Reading an antibody interface on BnaA02g06230D

The surface that this antibody Fv covers on the Brassica protein BnaA02g06230D is made of strands and their neighbouring loops. It mixes arginines with aromatic rings, polar side chains and an aspartate.

The target sequence is: MNNLITFMLITVMCFSSKRTSGCNLVEFQNQLEPPRSVKVNCTSNKKETISVQEIKFNGKYNFPVRERGSGDRIVWHCYLRDGNHFIDIWRAYRGASRKRCNQIRAYIVKSDAVRLVRNNEPTKQSFVWMLAQLSSIRN

The starting antibody is: VH: QVQLVQSGAEVKKPGASVKVSCKASGYTFTNYRMHWVRQAPGQGLEWMGRINPRTGVTKYAPRLQDRVTMTRDTSTSTVYMELSSLRSEDTAVYYCARDDDGPFSYWGQGTTVTVSS VL: DVVMTQSPLSLPVTLGQPASISCKSSQSLLDDDGDNELNWFQQRPGQSPRRLIYWGSPRGSGVPDRFSGSGSGTDFTLKISRVEAEDVGVYYCMQDEHVPWTFGQGTRLEIK

All structures and binding outcomes here are computed, and none comes from a measurement. Antibody residues are marked VH or VL and numbered sequentially along each chain, while unmarked residues belong to the target. Each variant is made from the parent sequence, meaning the best design so far, and compared with it.

What happens when VH R54->V is combined with VL E37->S? The VH arginine rests against the target's Y79, and the VL glutamate forms salt bridges with R91 and R94. The pair is predicted to weaken binding, and the variant has no reliable placement on the target. Lost charge pairing and a shorter reach toward Y79 could each contribute.

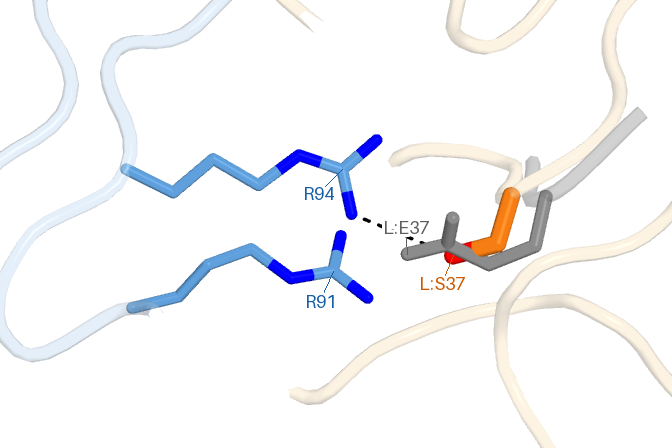
VL E37->S is shown beside R91 and R94, with the old side chain in gray, the new one in orange and target residues in blue. These views use one predicted model apiece and draw its polar contacts as dashes; some don't hold up in repeat predictions, and the text doesn't count them.

How does an aromatic ring fare in the first VL loop, with VL D33->F? The aspartate pairs with R105 and R118. This variant is expected to be a weaker binder. Its contacts are uncertain, but phenylalanine probably leaves those arginines without a countercharge while adding bulk.

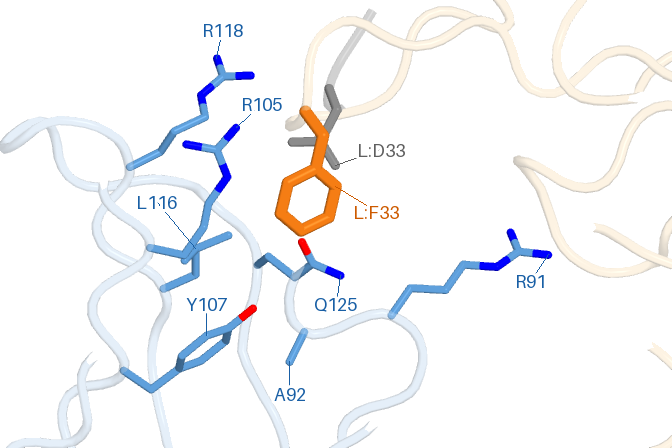
VL D33->F is shown among target residues including R91, R105, R118 and Q125.

What about VH D99->Q, in the third VH loop? Here the aspartate only grazes W90. The swap is predicted to weaken binding, and no dependable structure emerges. So faint a contact does not explain the result, though the aspartate may help shape its own loop.

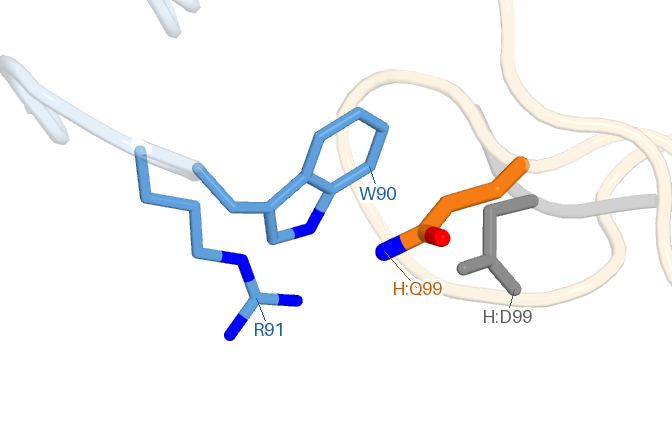
VH D99->Q appears with the target's W90 and R91.

What does VH R54->I do together with VL D35->Q? The arginine lies on Y79, while the aspartate bridges to R73 and R94 and also packs against R94. Weaker binding is predicted, with the bound arrangement left unclear. Glutamine can hydrogen bond but cannot supply a negative charge, a plausible cost that cannot be separated from that of the VH swap.

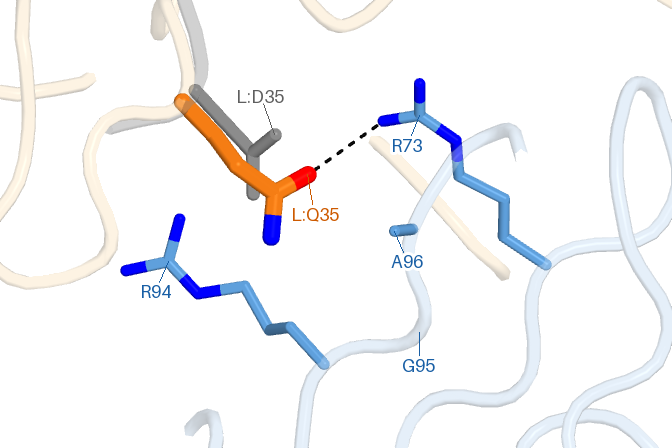
VL D35->Q is drawn near the target's R73, R94, G95 and A96.

And if that charge is reversed by VL D35->K, alongside VH T55->A? The aspartate's partners are again R73 and R94, and the threonine sits against Y79 and F86. This combination is expected to be a weaker binder and cannot be positioned with confidence. Lysine may repel the arginines, and alanine offers the rings less surface.

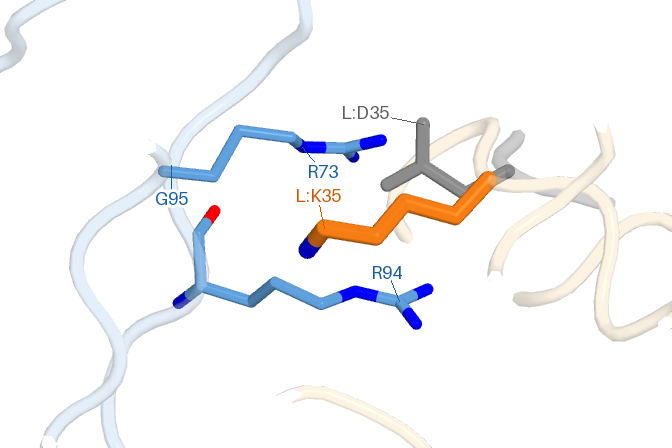
VL D35->K is shown near the target's R73, R94 and G95, with the variant laid onto the parent's pose.

How does VH R33->Y affect the first VH loop's contact with the target? The arginine lies against W90. Tyrosine is predicted to weaken binding, so the starting design remains the parent sequence. No trustworthy geometry is available, but a positively charged group can interact favorably with a tryptophan ring in a way that neutral tyrosine may not reproduce.

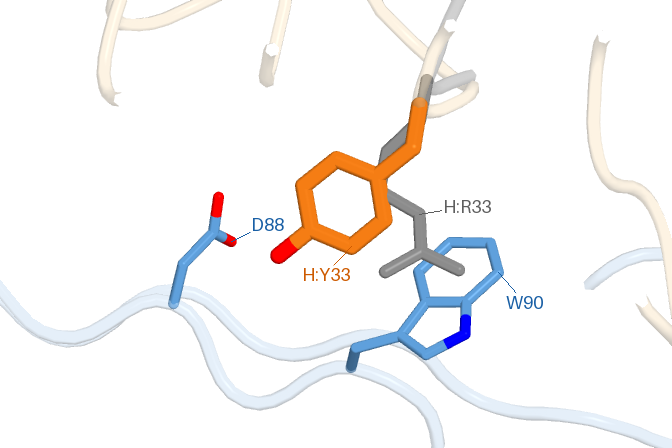
VH R33->Y is shown with the target's D88 and W90.

What follows from pairing VH Y32->H with VL D96->S? The tyrosine brushes W90, and the aspartate, in the third VL loop, makes a salt bridge with R91. Together the swaps are predicted to strengthen binding, and both enter the parent sequence. VH H32 still only brushes W90, and VL S96 has no lasting target contact. Elsewhere, VL D33 gains a salt bridge with R94, while VL W55 stops packing against R91. The charges may settle into a better arrangement, but neither swap can take the credit alone.

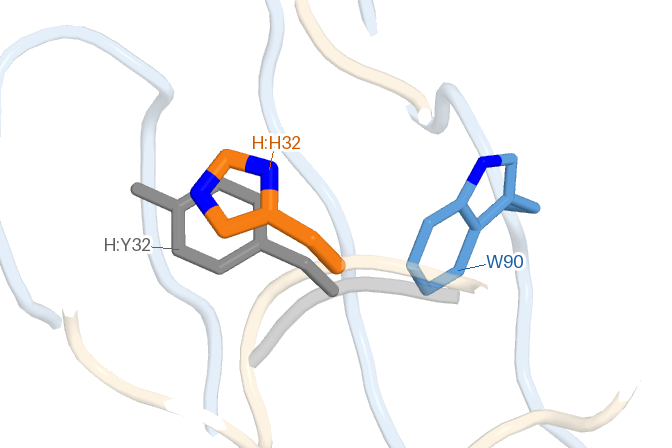
VH Y32->H is drawn beside the target's W90.

What if VH H32->Y restores the tyrosine while VH N52->D alters the second VH loop? The histidine lightly touches W90, and the asparagine hydrogen bonds to D88. The result is expected to be a weaker binder, with no well-defined pose. An aspartate facing D88 would plausibly trade a hydrogen bond for repulsion, although the reversion may also matter.

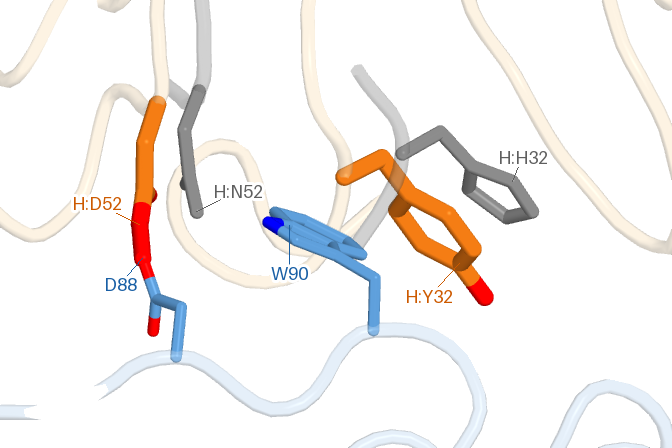
VH N52->D and VH H32->Y appear with the target's D88 and W90.

What is the effect of removing a side chain with VH N31->G? The asparagine makes glancing contact with T43, H77 and W90. Predicted binding is about unchanged, and the parent sequence keeps its asparagine. Glycine retains only the light touch on W90, suggesting that this side chain contributes little.

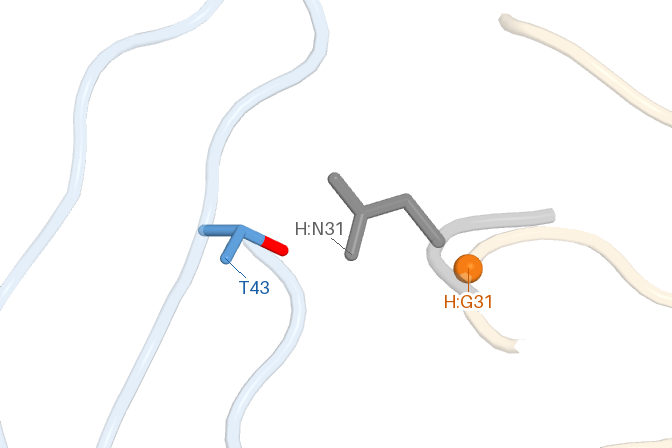
VH N31->G is shown near the target's T43.

How does VH R33->Y behave in the current parent sequence? The arginine still leans on W90, now with histidine as its neighbour in the loop. This time the swap is predicted to weaken binding greatly. The structure is again uncertain, but losses in both backgrounds suggest that a ring is a poor substitute for this arginine.

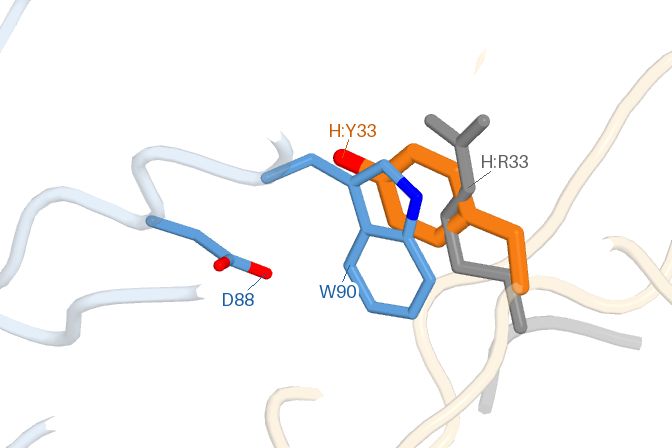
VH R33->Y is drawn next to the target's D88 and W90.

What about proline at the same position, VH R33->P? It too replaces the arginine's contact with W90. The variant is expected to be a weaker binder, and its placement is unresolved. Proline is short and constrains the backbone, but like tyrosine it also lacks a long, positively charged side chain, which may be the shared cause.

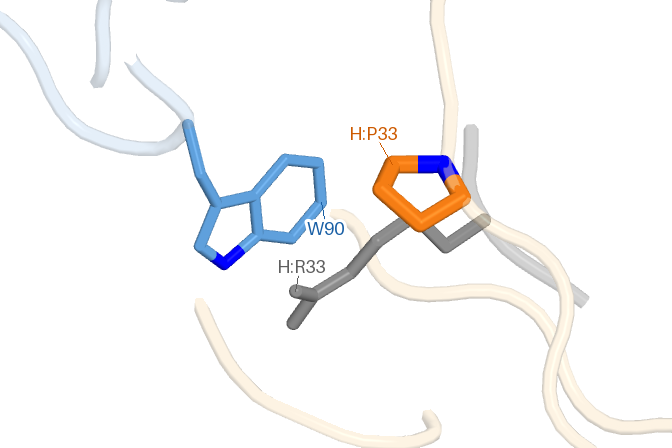
VH R33->P is shown beside the target's W90.

What does VL P58->D do in the second VL loop? The proline just reaches R73. This swap is predicted to strengthen binding greatly and joins the parent sequence. The aspartate forms a salt bridge with R73, hydrogen bonds to the backbone of G71 and nestles against S70 and G71. VL D31 also picks up a salt bridge with R91. The likely explanation is that a marginal contact becomes an anchor, matching both the charge and the exposed backbone of this target loop.

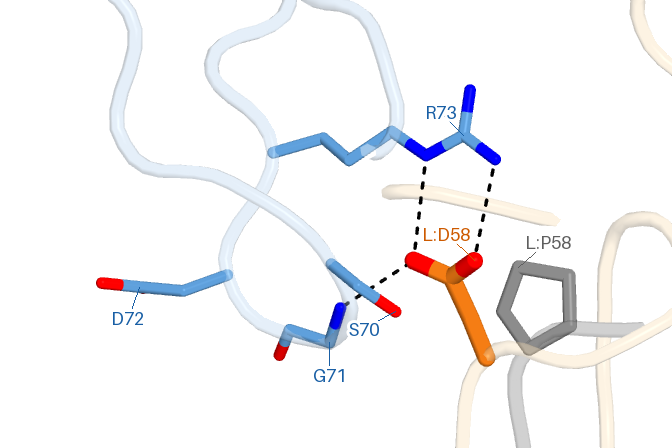
VL P58->D appears with the target's S70, G71, D72 and R73.

How does VH P103->T play out in the third VH loop? This proline has no consistent contact with the target. The variant is expected to be a stronger binder and becomes the parent sequence. Threonine makes no regular contact either, but the antibody shifts. VH N52 now packs against W90, and VH D101 against V75 and R91. In exchange, VH N31 leaves T43, VH V57 leaves F86, and VL D33 loses its salt bridge with R94. The benefit is presumably indirect, perhaps because a less constrained loop seats its neighbours better.

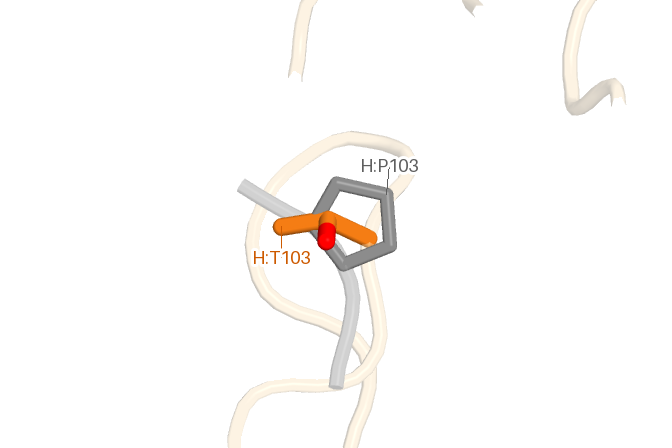
VH P103->T is shown with no target residue close enough to be drawn.

What happens when VH N52->K puts a positive charge near D88? The asparagine hydrogen bonds to that aspartate and rests on W90. Lysine is predicted to weaken binding sharply and is not kept. The pose moves, and the lysine keeps contact with W90 but forms no bond to D88. Taken with the earlier aspartate variant, this suggests that the site suits a short, neutral hydrogen bond donor.

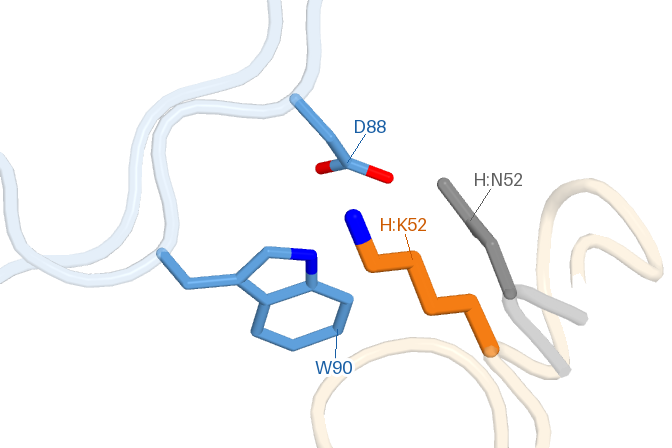
VH N52->K is drawn with the target's D88 and W90.

What comes of combining VH H32->M with VL W55->E? The histidine skims W90, while the tryptophan spreads across R73, V75 and R94. This variant is expected to be a weaker binder, so the parent sequence stands. In a shifted pose, the glutamate touches R73 and R94 and forms a salt bridge with R94, but loses V75. The methionine grazes N45 and W90. Elsewhere, the VH G26 backbone hydrogen bonds to K47, VH N31 regains T43, and VL D33 hydrogen bonds to Q125. These additions may not repay the loss of tryptophan's broad surface, although the methionine could share the blame.

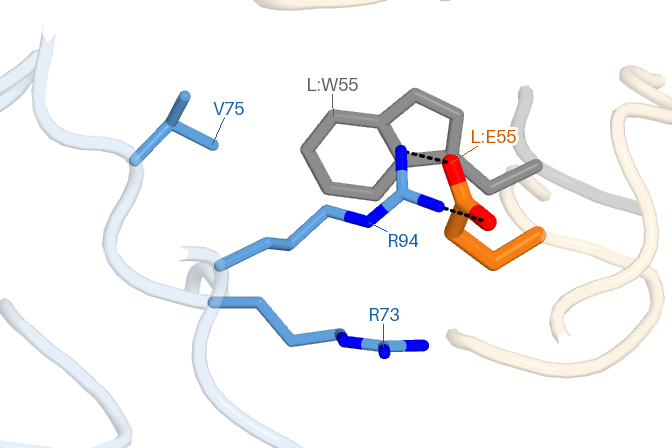
VL W55->E is shown among the target's R73, V75 and R94.

The best design overall carries VH Y32->H, VH P103->T, VL P58->D and VL D96->S, and is expected to be a much stronger binder than the start. Its interface is predicted with confidence.

Its sequence is: VH: QVQLVQSGAEVKKPGASVKVSCKASGYTFTNHRMHWVRQAPGQGLEWMGRINPRTGVTKYAPRLQDRVTMTRDTSTSTVYMELSSLRSEDTAVYYCARDDDGTFSYWGQGTTVTVSS VL: DVVMTQSPLSLPVTLGQPASISCKSSQSLLDDDGDNELNWFQQRPGQSPRRLIYWGSDRGSGVPDRFSGSGSGTDFTLKISRVEAEDVGVYYCMQSEHVPWTFGQGTRLEIK

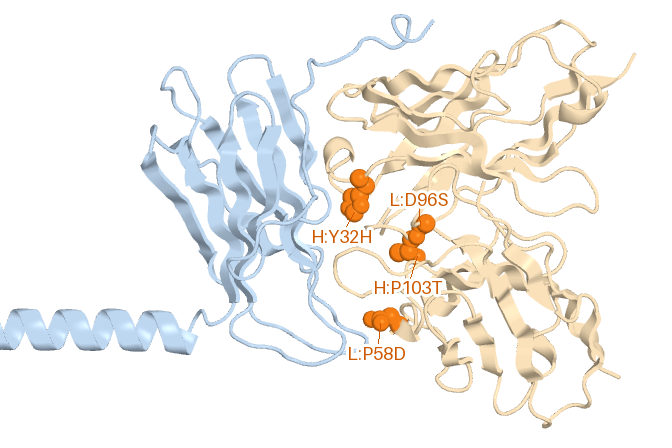
The whole final complex is shown with the target in pale blue, the antibody in pale orange and side chains that differ from the start as orange spheres.

The predictions favor a binder that meets this target's arginines with well-placed acids. VL D31, VL E37 and VH D101 pair with R91 and R94, VL D35 with R73 and R94, and VL D33 with R91, R105 and R118. VL D58 extends this network at R73, while VL D32 holds R118 through its backbone. Acid is not favored everywhere, since the best design has serine at VL 96 and keeps the large ring of VL W55 against R73, V75 and R94.

Around W90 and D88, the predictions favor arginine at VH 33 and a small neutral amide at VH 52, with VH R54 lying on Y79 and pairing with D88. In the third VH loop they prefer aspartate at VH 99 and threonine over proline at VH 103, despite little or no direct contact. They argue against tyrosine or proline at VH 33, lysine at VH 52 and phenylalanine at VL 33. Less firmly, because those swaps come in pairs, they also discourage adding an acid at VH 52 or VL 55, shortening VH R54, or removing the negative charge at VL 35 or VL 37.